Edits to a helical minibinder against a bacterial PilZ domain-containing protein

Target, a bacterial PilZ domain-containing protein: MELETDMERRWSDRLHVALDAVLLPQDSPLERCRTRDIGLEGAFLCTRQPRFRTGTRLDVEFLVPRDGELARRCLPALVIHHAEDGLGVMFLAFDQQTFRSIEELVYGTASLRLGAGN

Starting binder, 69 residues: PLSEEQLEAFDRELDRETEPLNRELNEAIDRLIEENEEPDEEELSRLVRRAHRKFRRRQRRLQKKYASQ

In silico complex, binder last:
Amino acid sequence: MELETDMERRWSDRLHVALDAVLLPQDSPLERCRTRDIGLEGAFLCTRQPRFRTGTRLDVEFLVPRDGELARRCLPALVIHHAEDGLGVMFLAFDQQTFRSIEELVYGTASLRLGAGN
Amino acid sequence: PLSEEQLEAFDRELDRETEPLNRELNEAIDRLIEENEEPDEEELSRLVRRAHRKFRRRQRRLQKKYASQ
């Protein structure tokens, strides 16, 4: 039995924050939603009567305020779980630039949205 | 701190080392989806999480390599 490394613990951490997001499927209209939580591995996206099955690939775009402007972060994702109220997705990001985008999203958003109300 | 040239070299090396992981993961996901109309959530999660761990190990190794230069 071994302790989980700091990297692995941070990798699984979830920030409970409501971010505006857009689901970008390949062959159907985009869908606006909000996160329930987000982390380095993925996010849970709030949407009623989700239409995307487990195994569906889609891009997820997050709009994060930055210096009075909106910054877009678009990440490839896989639908892992669906429920009546939303979708669990995992990010398919395996290059350094995509990883930096996820880190900026998670930790940049955490700076703006501390759990006790920024 | 790393120079701009060193950062670009780091990015290229990491992308090169992780390209096979991307390919292998996508192929494994494709096979599961072809075999099942709705693949098992835990099996998909394990595949993606394993690829995440491999990516992070490569990243950590390269971070140490470039920090020691």

The site combined a nonpolar stretch of the target (L78, I80, M90, L92 and F94) with polar and charged neighbours, including E41, R57, H81, Q96 and R100. The binder's first helix ran from target Q96 past F94 to R57, and its second ran back from target H81 past M90 to W11 and F99. Both chains had a glutamate numbered 41. All structures and binding effects described here were computed, not measured. Each mutant was made from and compared with the reference, the best design up to that point.

With E41->D + R56->Y, the binder's predicted hold on the target loosened. Binder E41 had rested against target I80 and H81 and hydrogen-bonded to H81, whereas the shorter aspartate bonded to target T54. Binder Y56 kept the arginine's contact with target M7 but not with W11. Either loss could have contributed.

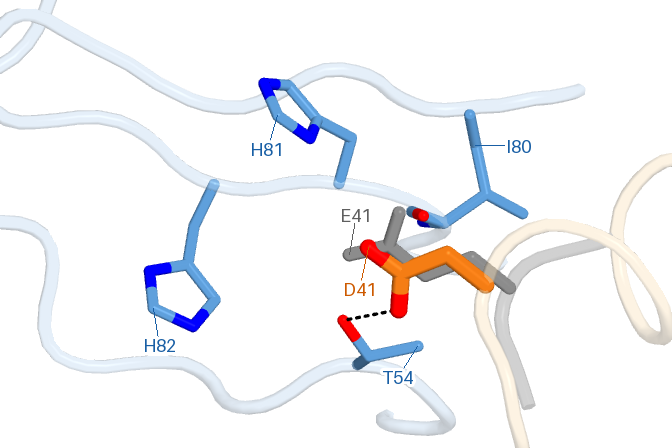
Binder E41->D beside target T54, I80, H81 and H82, with the old side chain gray, the new one orange and target residues blue. These views use one predicted model apiece and draw its polar contacts as dashes; some don't hold up in repeat predictions, and the text doesn't count them.

Computed binding for F10->M + F55->L was essentially unaltered. Binder position 10 left target Q96, and L55 retained target F94 while giving up D95 and F99. The two aromatic rings appeared dispensable, but with no gain the starting design remained the reference.

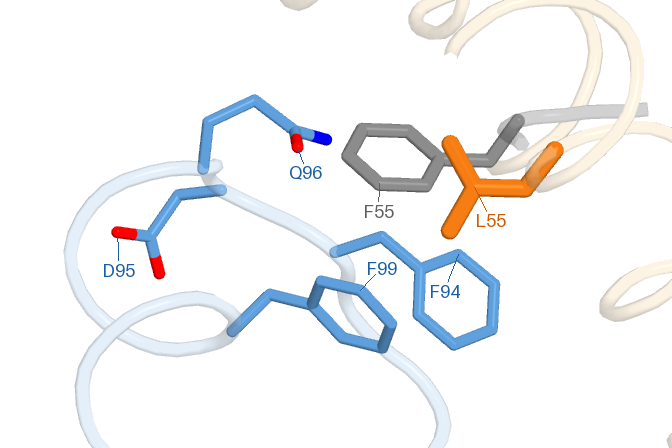
Binder F55->L beside target F94, D95, Q96 and F99.

After E38->D + R56->P, affinity was expected to stay about the same. Binder position 38 lost its hydrogen bond to target H82, and position 56 lost target M7 and W11. Although proline also tends to disturb helices, the pair was tolerated, suggesting that these contacts contributed little.

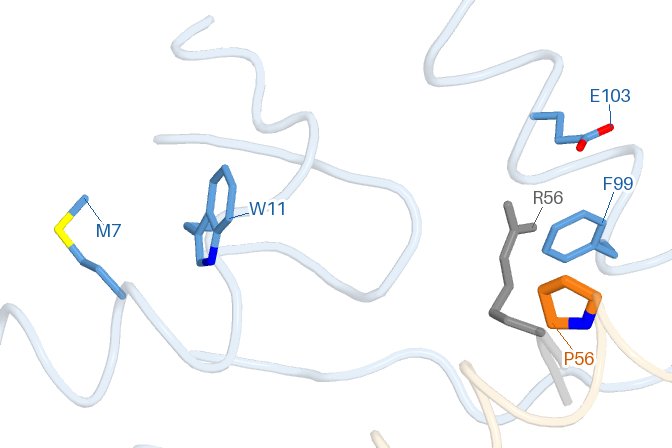
Binder R56->P near target M7, W11, F99 and E103.

With V48->Y + A51->R, the modelled hold loosened greatly. Binder V48 had nestled against target M90 and L92, and binder A51 against target F94. The tyrosine left target L92 and reached W11 and E41, the arginine bonded to the backbone of target F91, and the binder moved, losing the bond from its T18 to the target F94 backbone. The larger side chains probably did not fit the original arrangement.

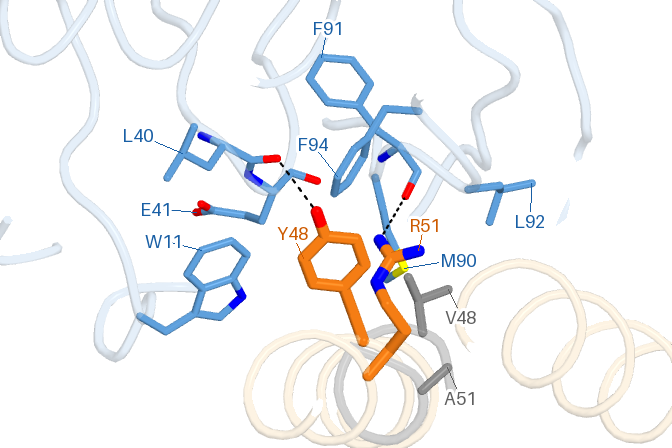
Binder V48->Y + A51->R among target W11, E41, M90, F91, L92 and F94.

For E41->M + R56->A, computed binding was much weaker. Binder M41 lay against target T54, G55 and I80 without bonding to H81, binder A56 made no lasting contact, and the binder settled differently. Since R56 had been replaced without penalty before, the lost glutamate was the likelier cause.

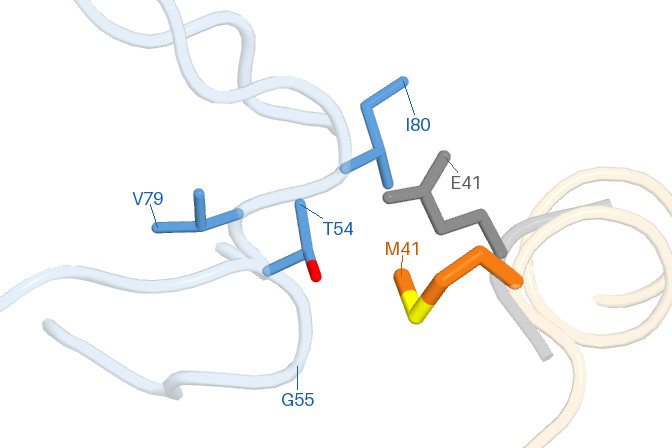
Binder E41->M near target T54, G55 and I80, with the old binder superimposed on the new pose.

Following D11->L + L44->D, affinity was expected to fall sharply. Binder D11 had touched target Q96 and formed a salt bridge with R100, while binder L44 lay loosely beside target L78 and I80. The mutant could not be placed reliably, so its contacts were unknown. Losing the salt bridge and putting a charge beside nonpolar side chains were both plausible costs.

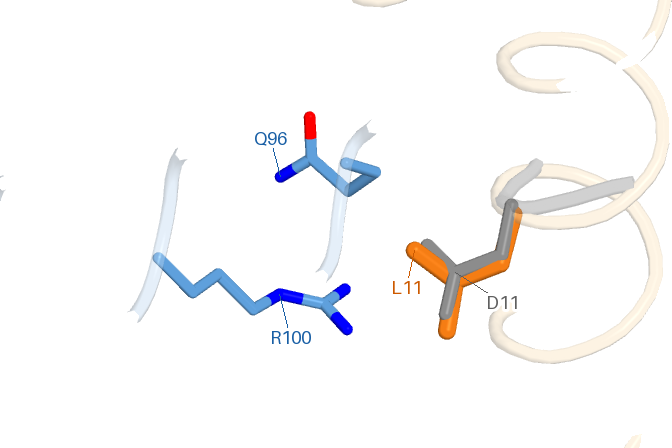
Binder D11->L near target Q96 and R100, with the mutant superimposed on the reference pose.

With E41->F + Q59->N, the predicted hold became far looser. Binder F41 met target T54 and I80 but made no bond to H81. The shorter binder N59 kept target F99 but lost the hydrogen bond to Q96, and the binder shifted. Nonpolar contact apparently did not replace these polar links.

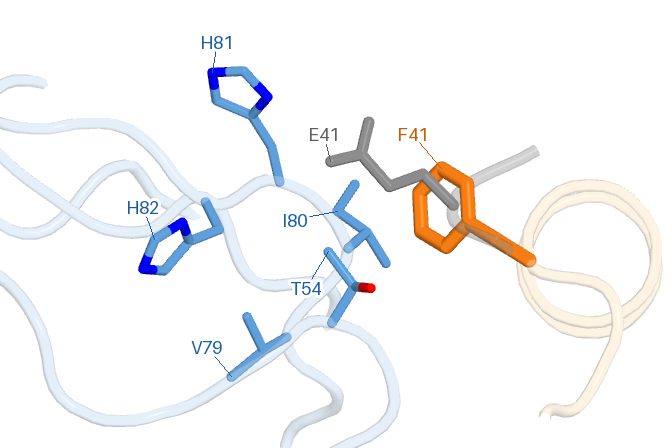
Binder E41->F beside target T54, I80, H81 and H82.

Computed binding for L44->D + R60->S was much weaker. Binder L44 had bordered target L78 and I80, and binder R60 had touched target M7, but the mutant yielded no dependable placement. Both mutants with this behaviour shared D44, which pointed to the aspartate without isolating it.

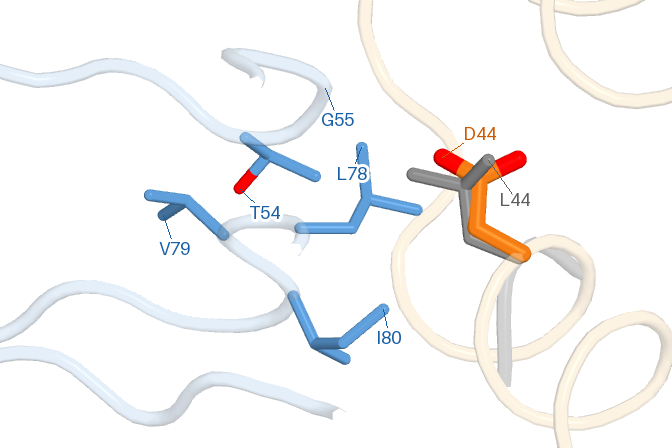
Binder L44->D near target T54, L78 and I80, with the mutant overlaid on the reference pose.

After P1->N + S45->A, affinity was expected to increase. Binder position 1 made no lasting target contact in either form, and A45, like the serine, only grazed target I80 and M90. Elsewhere, binder D15 gained contact with target D95, and binder R56 with target L40. Alanine favors helices and may have steadied the second one, but the contacts at the edited positions did not explain the gain. This mutant became the reference.

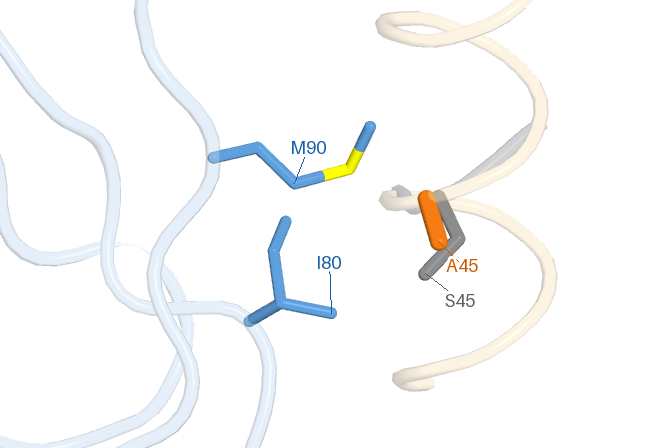
Binder S45->A beside target I80 and M90.

With L44->E + A45->L, the modelled hold slackened severely. In the reference, binder L44 lay against target L78 and I80. Binder E44 kept target L78 and formed a salt bridge with R57, while binder L45 pressed on target I80. The binder moved and its D15 lost the bond to the target Q96 backbone, so the new salt bridge apparently did not repay the disruption.

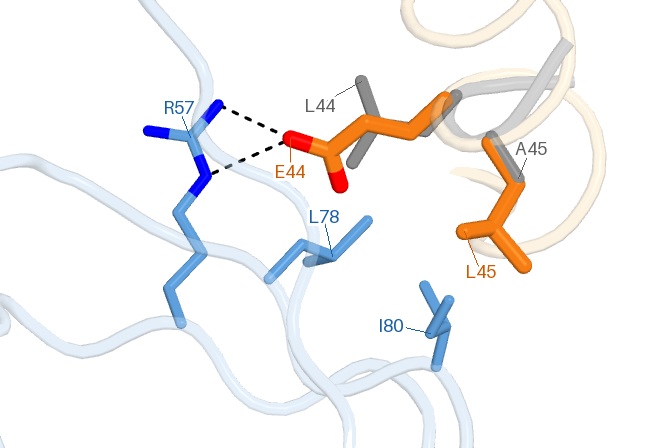
Binder L44->E + A45->L near target R57, L78 and I80, with the old binder overlaid on the new pose.

For L25->F + V48->L, computed binding was weaker. Binder F25 added target L92 to its contact with F94, and binder L48 kept target M90 while trading L92 for L78 and F94. Reaching more nonpolar residues did not help, perhaps because this region was already well filled.

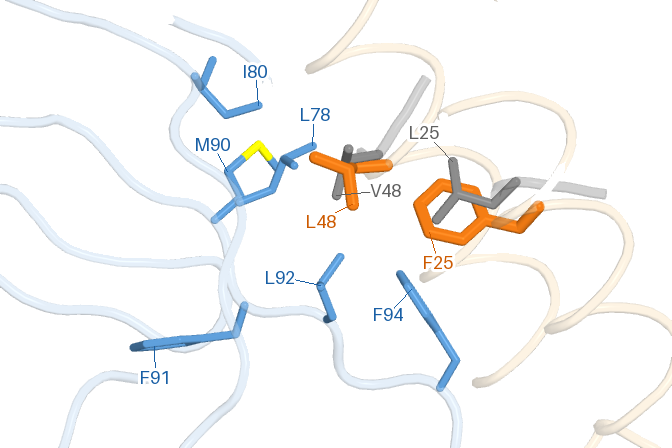
Binder L25->F + V48->L among target L78, M90, L92 and F94.

Following L14->V + H52->S, affinity was expected to rise. Binder V14 touched target Q96 as the leucine had. Binder H52 had contacted target E41 and F94 and bonded to the F91 backbone, whereas the serine only brushed target W11 and F94. Binder D11 gained a hydrogen bond to target Q96. Smaller side chains may have let the helices seat better, although neither edit was tested alone. Both were carried into the new reference.

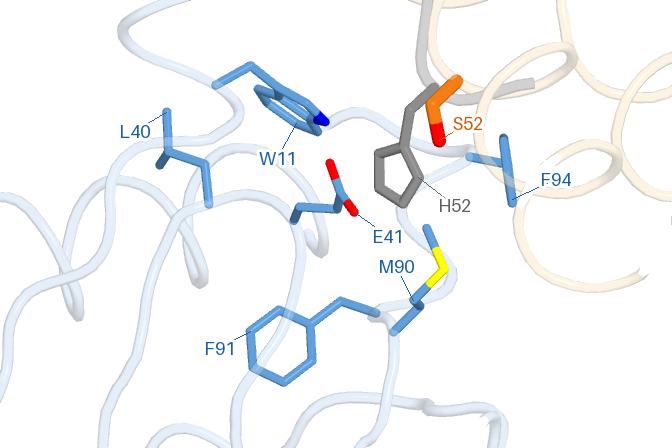
Binder H52->S among target W11, E41, F91 and F94.

With V14->Y + V48->F, the predicted hold loosened greatly. Binder Y14 added target F94, and binder F48 added target L78 and I80, but the bond from binder D11 to target Q96 disappeared, as did the contact of binder N22 with target F94. Crowding was a reasonable inference, consistent with the earlier tyrosine and leucine at position 48.

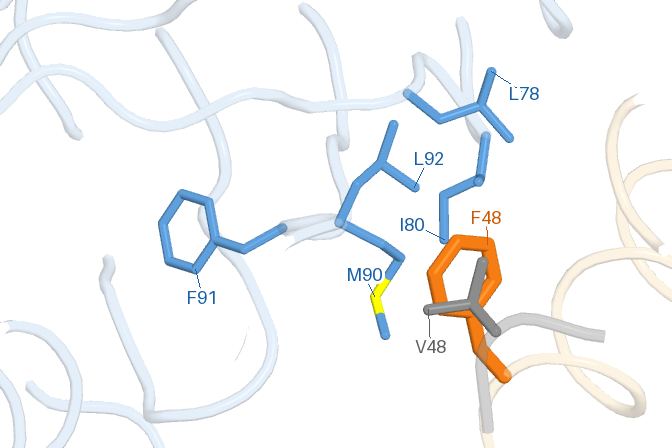
Binder V48->F among target L78, I80, M90 and L92.

Computed binding for A51->D + R56->M was far weaker. Binder D51 lost the alanine's contact with target F94. Binder R56, which in this reference touched target W11 and formed a salt bridge with E8, gave way to a methionine against target F99. Given the earlier tolerance at position 56, a charge facing the target F94 ring seemed the larger problem.

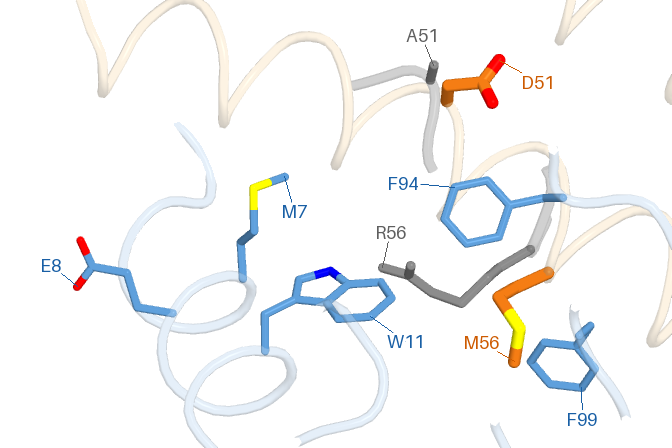
Binder A51->D + R56->M near target E8, W11, F94 and F99.

After L44->Q + R49->W, affinity was expected to drop steeply. Binder position 44 moved from target T54 to L78 as the binder repositioned. Binder W49 lay against target R10 and E41, without the arginine's salt bridge to target E41 or its contact with M90. Either the missing charge pair or the polar residue at position 44 could have been responsible.

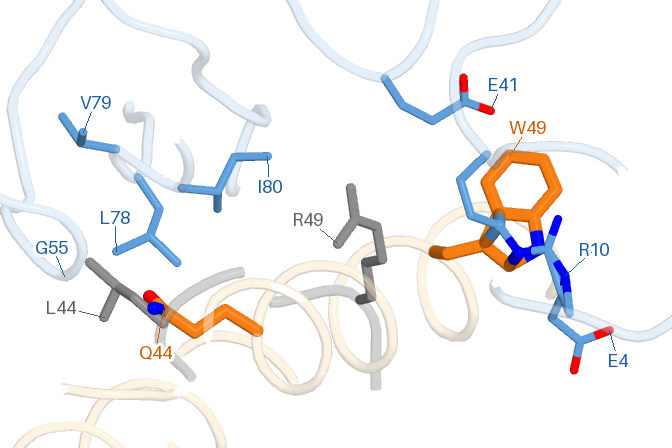
Binder L44->Q + R49->W near target R10, E41, L78 and I80.

With L7->E + F10->Y, the modelled hold was about unchanged. Binder L7 had made no lasting contact, whereas E7 formed a salt bridge with target R100. Binder Y10, like the phenylalanine, only skimmed target Q96 and R100. The extra charge pair may have added little because binder D11 already engaged that arginine.

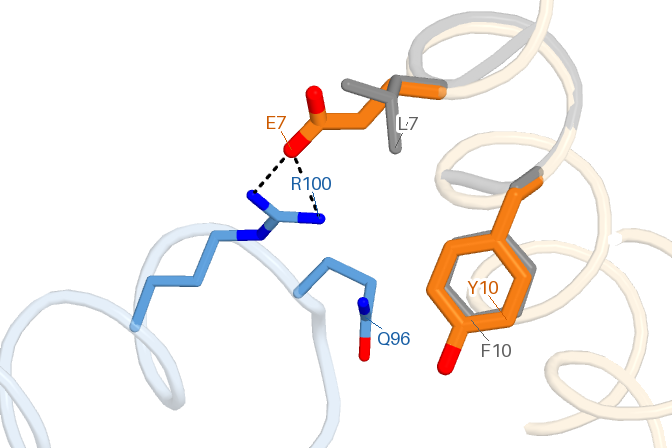
Binder L7->E + F10->Y beside target Q96 and R100.

For D11->V + L44->V, computed binding was much the same. Binder V11 touched target Q96 and Q97 without the aspartate's hydrogen bond or salt bridge, and binder position 44 exchanged target T54 for L78 and I80 as the binder shifted. This suggested that D11 was replaceable and that position 44 accepted a smaller nonpolar residue. The reference was retained.

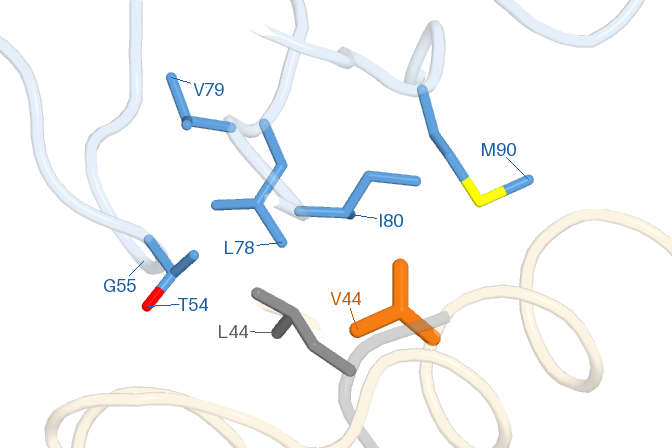
Binder L44->V beside target T54, L78, I80 and M90.

Following D11->E + L44->K, affinity was expected to decrease sharply. No trustworthy placement emerged to show what became of the binder's contacts with target Q96, R100 and T54. Position 11 kept its charge and had tolerated valine, so the lysine was the likelier cause, in line with the other polar residues tried at position 44.

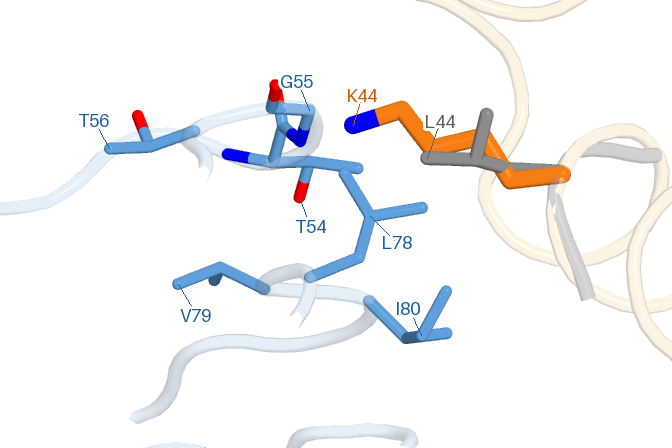
Binder L44->K near target T54, L78 and I80, with the mutant superimposed on the reference pose.

The best design overall carried P1->N + L14->V + S45->A + H52->S. It was predicted to bind better than the start, with a confidently modelled interface.

Final binder: NLSEEQLEAFDREVDRETEPLNRELNEAIDRLIEENEEPDEEELARLVRRASRKFRRRQRRLQKKYASQ

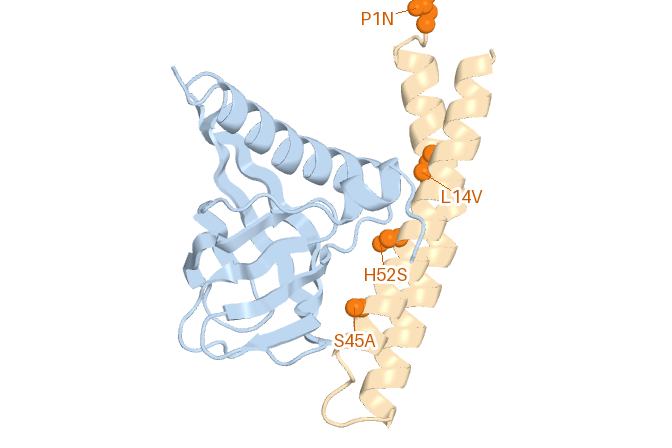
The final complex, with the target pale blue, the binder pale orange and side chains that differ from the start as orange spheres.

The predictions favored a binder that covered the target's nonpolar stretch with modestly sized nonpolar side chains: V48 against target M90 and L92, L25 and A51 against target F94, and leucine or valine at position 44 near target T54, L78 and I80. Around these, they favored a glutamate at binder position 41 for target H81 and an arginine at 49 for target E41. The best design also kept polar links from binder T18 to the target F94 backbone, from binder N26 and D30 to target R57, and from binder D15 and Q59 to target Q96, although of these only Q59 was edited. Smaller residues at binder positions 14 and 52, and alanine at 45, accompanied the gains, while positions 7, 10, 11, 38, 55 and 56 each tolerated some change.

The predictions disfavored polar or charged residues at binder position 44, added bulk at 48, charge at 51 and replacement of binder E41. Because every edit came paired with another, these preferences remained inferences, firmest where several mutants agreed.